Minibinder design against a bacterial branched-chain amino acid aminotransferase

The site on this bacterial branched-chain amino acid aminotransferase posed a problem of mixed chemistry. A strand offered backbone hydrogen bonds, while the nearby helix and loops set nonpolar side chains among charged ones. A 64-residue minibinder had to cover greasy surface without stranding polar groups away from water. All structures and binding outcomes here were computed, and none came from an assay.

Target sequence: MFALLPIPNASEGRLALMTQQTTFSLEPNPNALDAATREALMRDPAFGRVFTDHMVTITWREGQGWQDAKVTARKPFSIDPACSVLHYGQEIFEGMKAYRGADGAVTLFRPLENARRFQASAKRMAMPALPESLFLEAIEQLVRVDQAWVPHGSGSLYLRPFMFANEVFLGIKPAFLASSRPPSLFSA

Starting binder: EPLQSEAEVRRFLKTYFPEVISDGDRFDPAFFARVRAEAGILMEPVARDEQGRPLFRLTLVRPQ

The predicted pose of the binder on its target:
């Protein structure tokens, strides 16, 4: 079983996590990679960017707040060409890693720092701040579902929280992806 | 919200939570309780398919 403890406020963080409940629906990936294929991908140093089987989405809507938290199969977004991120670059992101210790437990390094920085970034971009508890729950649930992708030894699983403005629905869409290494930009 | 068949849940658990499921496990209340306690997955039978087989809503909760 997976156990996750926040490092900076471990005793307070454990108590807060035990008393806070956030409902995330689960939509399993029907095309998840089998163990042999996943392990082969994780061993190949030239394999490029490999994403895990699931993602997290949460939606904010003006007048309604945060809603529709879910872990789903990793899949593309359907977005309208008028989406404001495509025109004004209104988006933010973070980067953090999950590690597997010698005892098999998966840990995160200082996830509250990433949560707070994500909030500061949202404010600078005039987007609603994602509550710290919801940020942490999203990361925990994604890592727990996809924990087979956390390598043993010295490797790590990279986590990409991000959020973008979607003007078409008058909403903001935070999402969380996991990958074998940080996403990179392709140059033309 | 998509609902999951027993076969779909079994495949998912065998892939990602293999320690909580064996090939002979029946989808009964004791199994649901074990999956909730150990995997943090609440399985709710909320509908039936055309053959009368249950369809599940899955929710992530904290394991215990």
């Amino acid at each position: 079983m997976f156990a996750l403890l926040p490092i900076p406020n471990a005793s307070e963080g454990r108590l807060a996590l035990m008393t806070q409940q956030t409902t995330f629906s689960l939509e399993p990936n029907p095309n998840a990679l089998d163990a042999a294929t996943r392990e082969a991908l994780m061993r190949d140093p030239a394999f490029g960017r490999v994403f895990t089987d699931h993602m997290v989405t949460i939606t904010w809507r003006e007048g309604q707040g945060w809603q529709d938290a879910k872990v789903t199969a990793r899949k593309p977004f359907s977005i309208d060409p008028a989406c404001s991120v495509l025109h004004y670059g209104q988006e933010i992101f973070e980067g953090m890693k999950a590690y597997r210790g010698a005892d098999g437990a998966v840990t995160l390094f200082r996830p509250l720092e990433n949560a707070r920085r994500f909030q500061a970034s949202a404010k600078r971009m005039a987007m609603p701040a994602l509550p710290e508890s919801l940020f942490l729950e999203a990361i925990e649930q994604l890592v727990r579902v996809d924990q087979a992708w956390v390598p043993h030894g010295s490797g790590s699983l990279y986590l990409r929280p991000f959020m973008f403005a979607n003007e078409v629905f008058l909403g903001i869409k935070p999402a969380f992806l996991a990958s074998s290494r940080p996403p990179s930009l392709f140059s033309a | 919200e998509p609902l999951q068949s027993e076969a779909e849940v079994r495949r998912f658990l065998k892939t990602y939570f293999p320690e909580v499921i064996s090939d002979g496990d029946r989808f009964d209340p004791a199994f649901f309780a074990r999956v909730r306690a150990e995997a943090g997955i609440l399985m709710e039978p909320v509908a039936r398919d055309e053959q009368g087989r249950p369809l599940f809503r899955l929710t992530l909760v904290r394991p215990q």

In the starting model, the binder's second strand paired with the target's strand, Leu58 with target Leu26 and Leu60 with target Phe24. The binder's first helix brought Phe12 and Tyr16 to the adjoining surface, and the backbone of binder Ala39, Gly40 and Val61 hydrogen-bonded to target Arg144. Each trial was built on, and compared with, the best design so far, called the incumbent.

Trial 1. Introducing F12I and L60R was predicted to lower binding sharply. Binder Phe12 had rested on target Leu26, Pro28 and Val145, and binder Leu60 on target Phe24, Leu26, Val71, Gln141 and Val145. The variant had no reliable pose. Burying a charge in that largely nonpolar pocket was probably costly, but the loss of the aromatic ring may also have contributed.

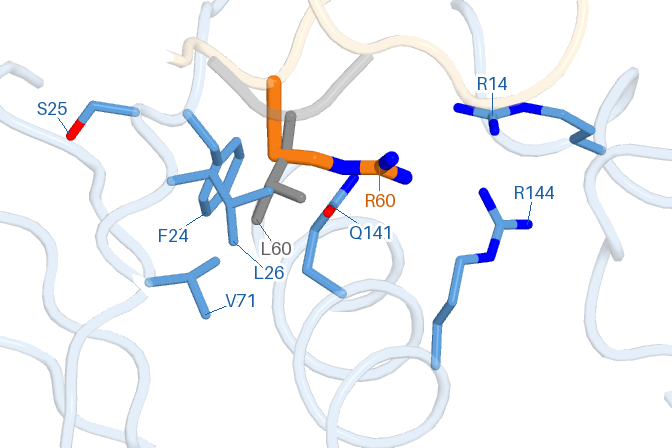
L60R near target Phe24, Leu26, Val71 and Gln141, with the old side chain gray, the new one orange and target residues blue, as in all close-ups. Here and below, any dashes link polar atoms that lie close in one sampled model; the text follows the consensus of the predictions, so the two can differ.

Trial 2. Were the binder to take on F12T and P63W, the predicted result would be a loss of binding. Binder Thr12 kept Pro28 but no longer reached target Leu26 or Val145, while Trp63, in the terminal loop, lay against target Arg144 as proline had. The pose shifted: binder Tyr16 traded its hydrogen bond to target Asp53 for one to the Asn29 backbone, and binder Ile41 and Leu58 lost nonpolar contacts. Threonine seemed too small and polar to replace the ring, although its effect was not isolated.

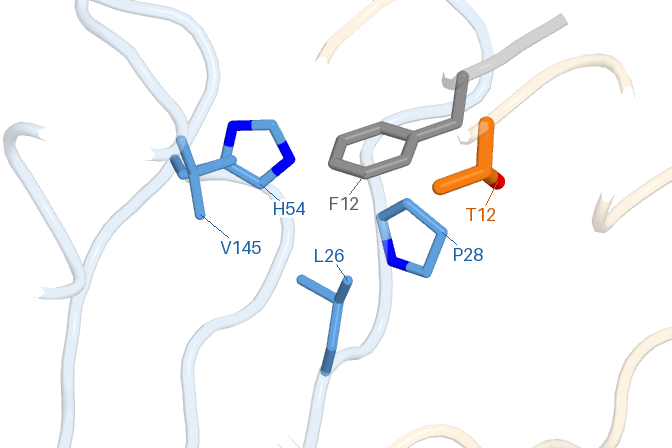
F12T with target Leu26, Pro28, His54 and Val145.

Trial 3. Here E19Y was examined, and predicted binding was greatly diminished by it. Binder Glu19, in a loop, had only grazed target Met1, and the tyrosine variant could not be placed with confidence. So slight a contact did not explain so large a loss.

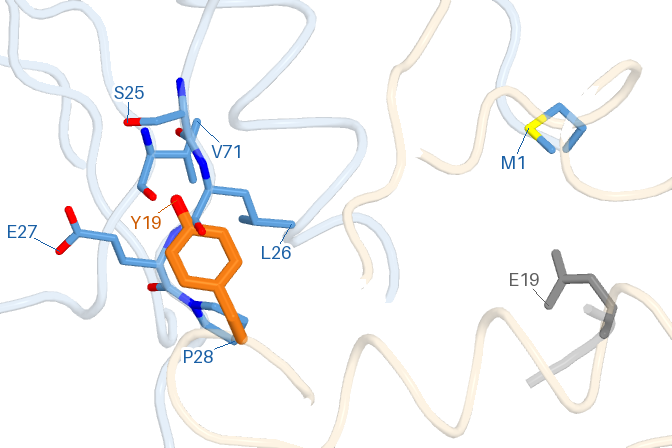
E19Y laid onto the earlier design's pose, with target Met1, Leu26, Glu27 and Pro28.

Trial 4. Introducing A30D and R62P lowered predicted binding. Position 30, in the binder's second helix, had no stable contact with the target before or after. Binder Arg62 had formed salt bridges with target Glu137 and Glu140, and proline put nothing in their place. The lost charge pairing was a plausible cause, though proline's backbone constraint or the new aspartate could have mattered too.

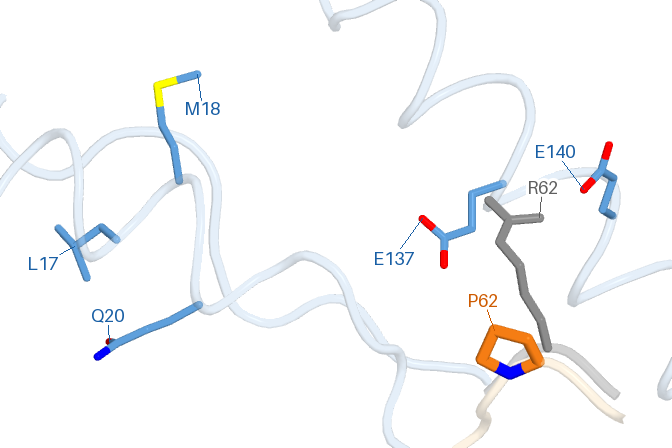
R62P with target Gln20, Glu137 and Glu140.

Trial 5. With Y16F and L60F, the expected result was a loss of binding. Binder Tyr16 had lain against target Ala32, Asp53 and His54 and hydrogen-bonded to Asp53. The pair of mutations removed that hydroxyl and put a rigid ring where Leu60 had fitted between the target's strand and helix. No dependable pose emerged, and this trial alone could not separate the two effects.

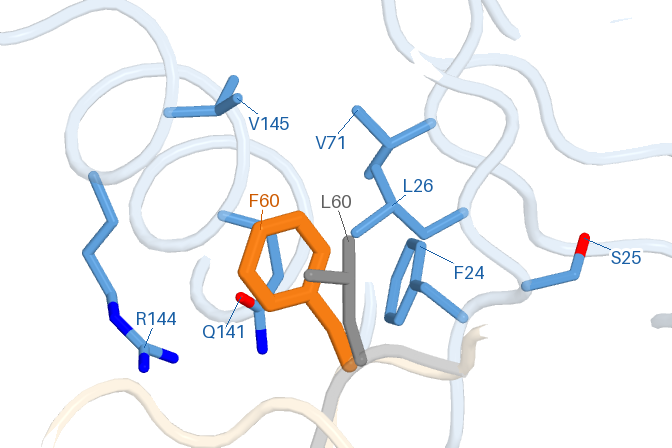
L60F with target Phe24, Leu26, Val71, Gln141 and Val145.

Trial 6. P2R and L60Y were examined together, and predicted binding fell steeply. Binder Pro2 had touched target Glu27, so arginine there might have found an acidic partner, but the variant yielded no trustworthy pose in which to check. Tyrosine was the third larger replacement for Leu60 to accompany a loss, suggesting a pocket with little spare room, although each had come with another mutation.

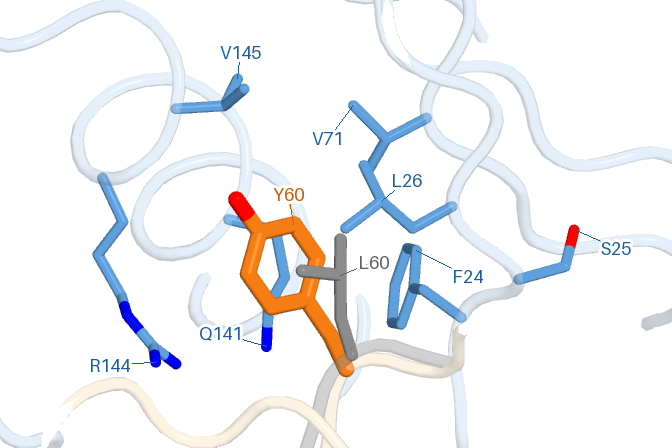
L60Y with target Phe24, Leu26, Val71, Gln141 and Val145.

Trial 7. Introducing E1L and R11K left predicted binding about the same. Binder Glu1 had made no lasting contact, whereas Leu1 lay across target Ser25, Leu26, Glu27, Lys70 and Thr72. Binder Lys11 preserved the arginine's hydrogen bond to the backbone of target Pro30. The added contact brought no net gain, perhaps because a mobile chain end is costly to pin down. The starting design remained the incumbent.

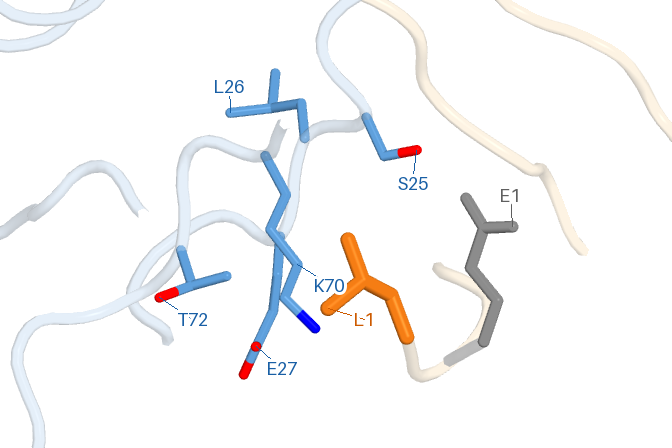
E1L with target Ser25, Leu26, Glu27, Lys70 and Thr72.

Trial 8. With Y16F alone, the predicted result was an improvement in binding, and the variant became the incumbent. Binder Phe16 still lay against target Ala32, Asp53 and His54, giving up only the hydrogen bond to Asp53. That bond may not have repaid the cost of taking the hydroxyl out of water. The result also pointed to L60F as the source of the loss in trial 5.

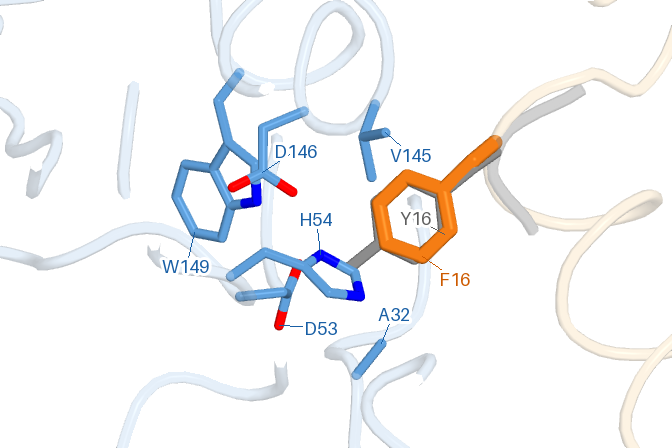
Y16F with target Ala32, Asp53, His54 and Asp146.

Trial 9. Here Q4M and F12E were examined, and predicted binding was severely diminished. Binder Gln4 had touched target Pro28 from a loop, and Phe12 had covered the nonpolar patch of Leu26, Pro28 and Val145. The variant found no convincing pose. A carboxylate on that patch would shed water without gaining a partner, making F12E the likelier cause, though Q4M was not tested separately.

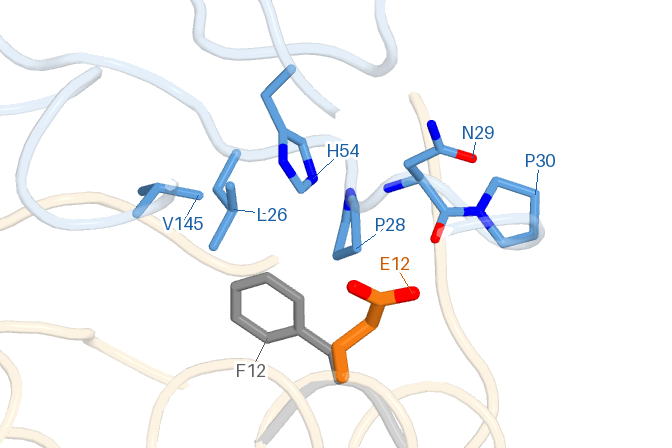
F12E laid onto the earlier design's pose, with target Leu26, Pro28, His54 and Val145.

Trial 10. Introducing Q4Y and T59S raised predicted binding, and both were carried forward. Binder Tyr4 met target Pro28 as glutamine had, and aromatic rings generally stack well on proline. Binder Ser59, in the pairing strand, brushed target Thr23, Phe24 and Ser25 like the threonine before it, and now Leu26 too. Binder Val61 gained contact with target Thr23, while Phe12 lost Val145 and Gly40 lost its hydrogen bond to Arg144. These mixed changes did not show which mutation helped.

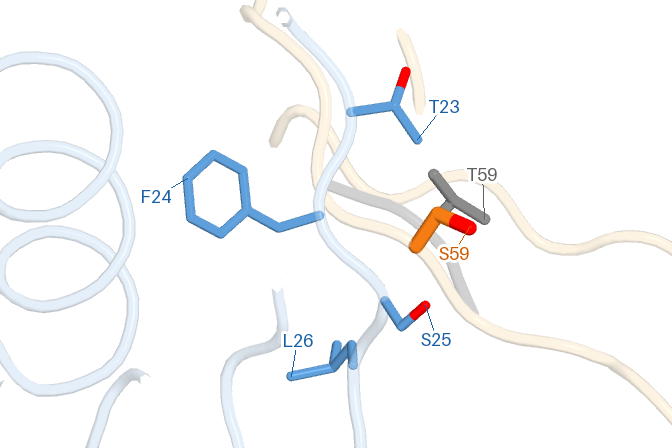
T59S with target Thr23, Phe24, Ser25 and Leu26.

Trial 11. Were the binder to take on L58V, the predicted result would be weaker binding. Binder Val58 kept the backbone pairing and side-chain contact with target Leu26 but fell short of Pro28. Binder Phe16 also lost target Asp53 and Leu60 lost Val145, although Arg62 gained a backbone hydrogen bond to target Gln21. Valine suits strands, yet leucine's longer reach apparently mattered more here.

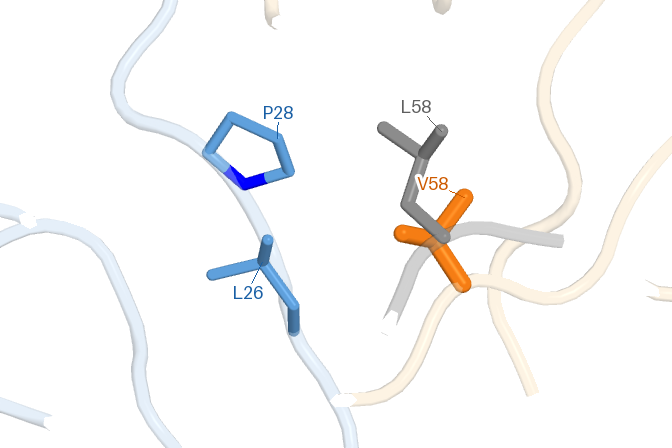
L58V with target Leu26 and Pro28.

Trial 12. F16K was examined next, and predicted binding was essentially unaffected by it. Binder Lys16 gave up the ring's contacts with target Ala32 and His54 but formed salt bridges with Asp53 and Asp146. Binder Phe12 regained target Val145, and Val61 left Thr23. Charge pairing seemed to compensate for the lost packing without exceeding it, so the incumbent kept Phe16.

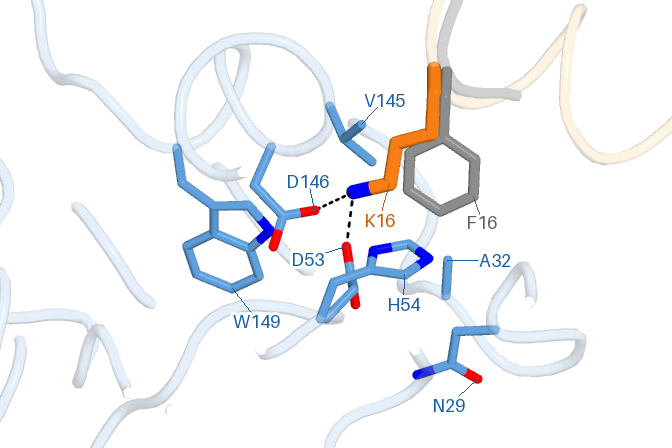
F16K with target Ala32, Asp53, His54 and Asp146.

Trial 13. Introducing F16M and E50A raised predicted binding, and this variant became the incumbent. Binder Met16 kept target Ala32 and exchanged Asp53 and His54 for Asp146. Binder Tyr4 gained target Glu27, Phe12 gained Val145 and Thr15 gained Ala32, while Val61 lost Thr23. Flexible methionine may have let the first helix settle more closely. Position 50, in a binder loop, had no steady contact in either form, but removing its charge could have helped indirectly, so the credit could not be divided.

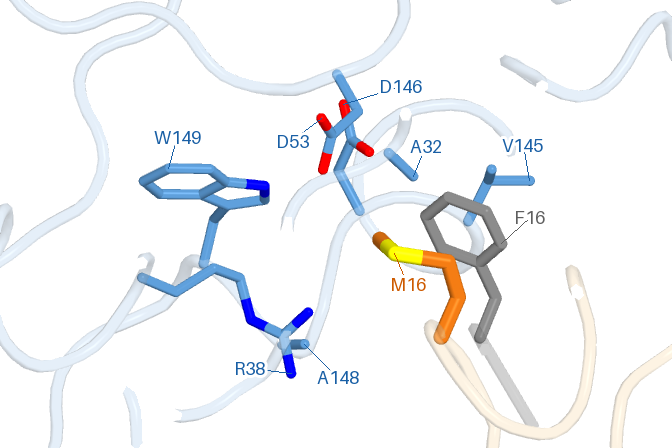
F16M with target Ala32, Asp53, Val145 and Asp146.

Trial 14. With L60I and V61L, the expected result was a large loss of binding. Binder Ile60 held its backbone pairing with target Phe24 and most of the pocket, but no longer packed against Phe24. The backbone hydrogen bond at binder position 61 moved from target Arg144 to Gln141. Binder Ala39 also lost its bond to Arg144, and Thr15 its bond to target Arg38, despite new contacts from binder Arg11, Met16 and Ser59. Either change in branching could have unseated the strand's end and its neighbours.

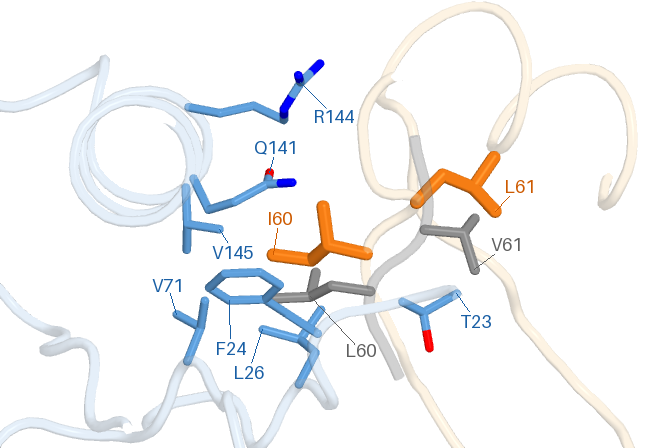
L60I and V61L with target Phe24, Leu26, Val71, Gln141 and Arg144.

Trial 15. Here L58S was examined, and predicted binding was greatly diminished by it. Binder Leu58 had paired with target Leu26 and covered both Leu26 and Pro28, and the serine variant gave no credible pose. Together with the milder loss from valine, this suggested that the position needed nonpolar bulk as well as backbone hydrogen bonds.

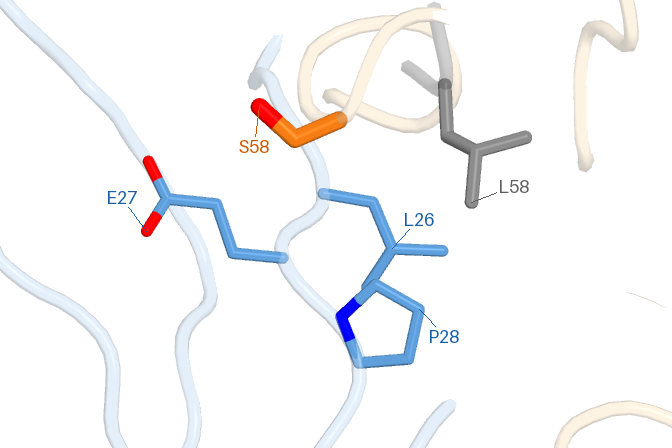
L58S laid onto the earlier design's pose, with target Leu26, Glu27 and Pro28.

The best design overall was that of trial 13, which differed from the start by Q4Y, Y16M, E50A and T59S. It was predicted to bind far better than the starting binder, with a confidently modelled interface.

Final binder: EPLYSEAEVRRFLKTMFPEVISDGDRFDPAFFARVRAEAGILMEPVARDAQGRPLFRLSLVRPQ

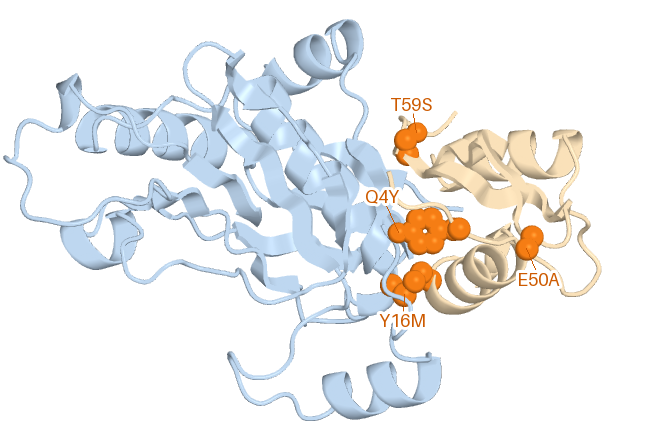
The whole final complex, with the target pale blue, the binder pale orange and the side chains that differ from the start as orange spheres.

The predictions favored a binder strand paired with target Phe24 and Leu26, with leucine at both binder positions 58 and 60. Leu58 spanned target Leu26 and Pro28, and smaller residues there fared worse. Leu60 filled the pocket between target Phe24, Leu26, Val71, Gln141 and Val145, and Phe12 covered Leu26, Pro28 and Val145. Every variant replacing Leu60 or Phe12 lost ground, though always alongside another mutation. Backbone hydrogen bonds from binder Ala39, Gly40 and Val61 to target Arg144 completed this core.

The predictions allowed more freedom at the rim. Binder position 16 preferred phenylalanine to tyrosine, accepted lysine beside the target's aspartates, and did best as methionine in combination with Ala50. Tyr4 against target Glu27 and Pro28 was favored in combination with Ser59. The predictions argued against charge or small polar residues on the nonpolar core, aromatic rings at position 60, tyrosine in place of Glu19 and, less certainly, proline in place of Arg62. Added contacts or hydrogen bonds did not by themselves ensure better predicted binding.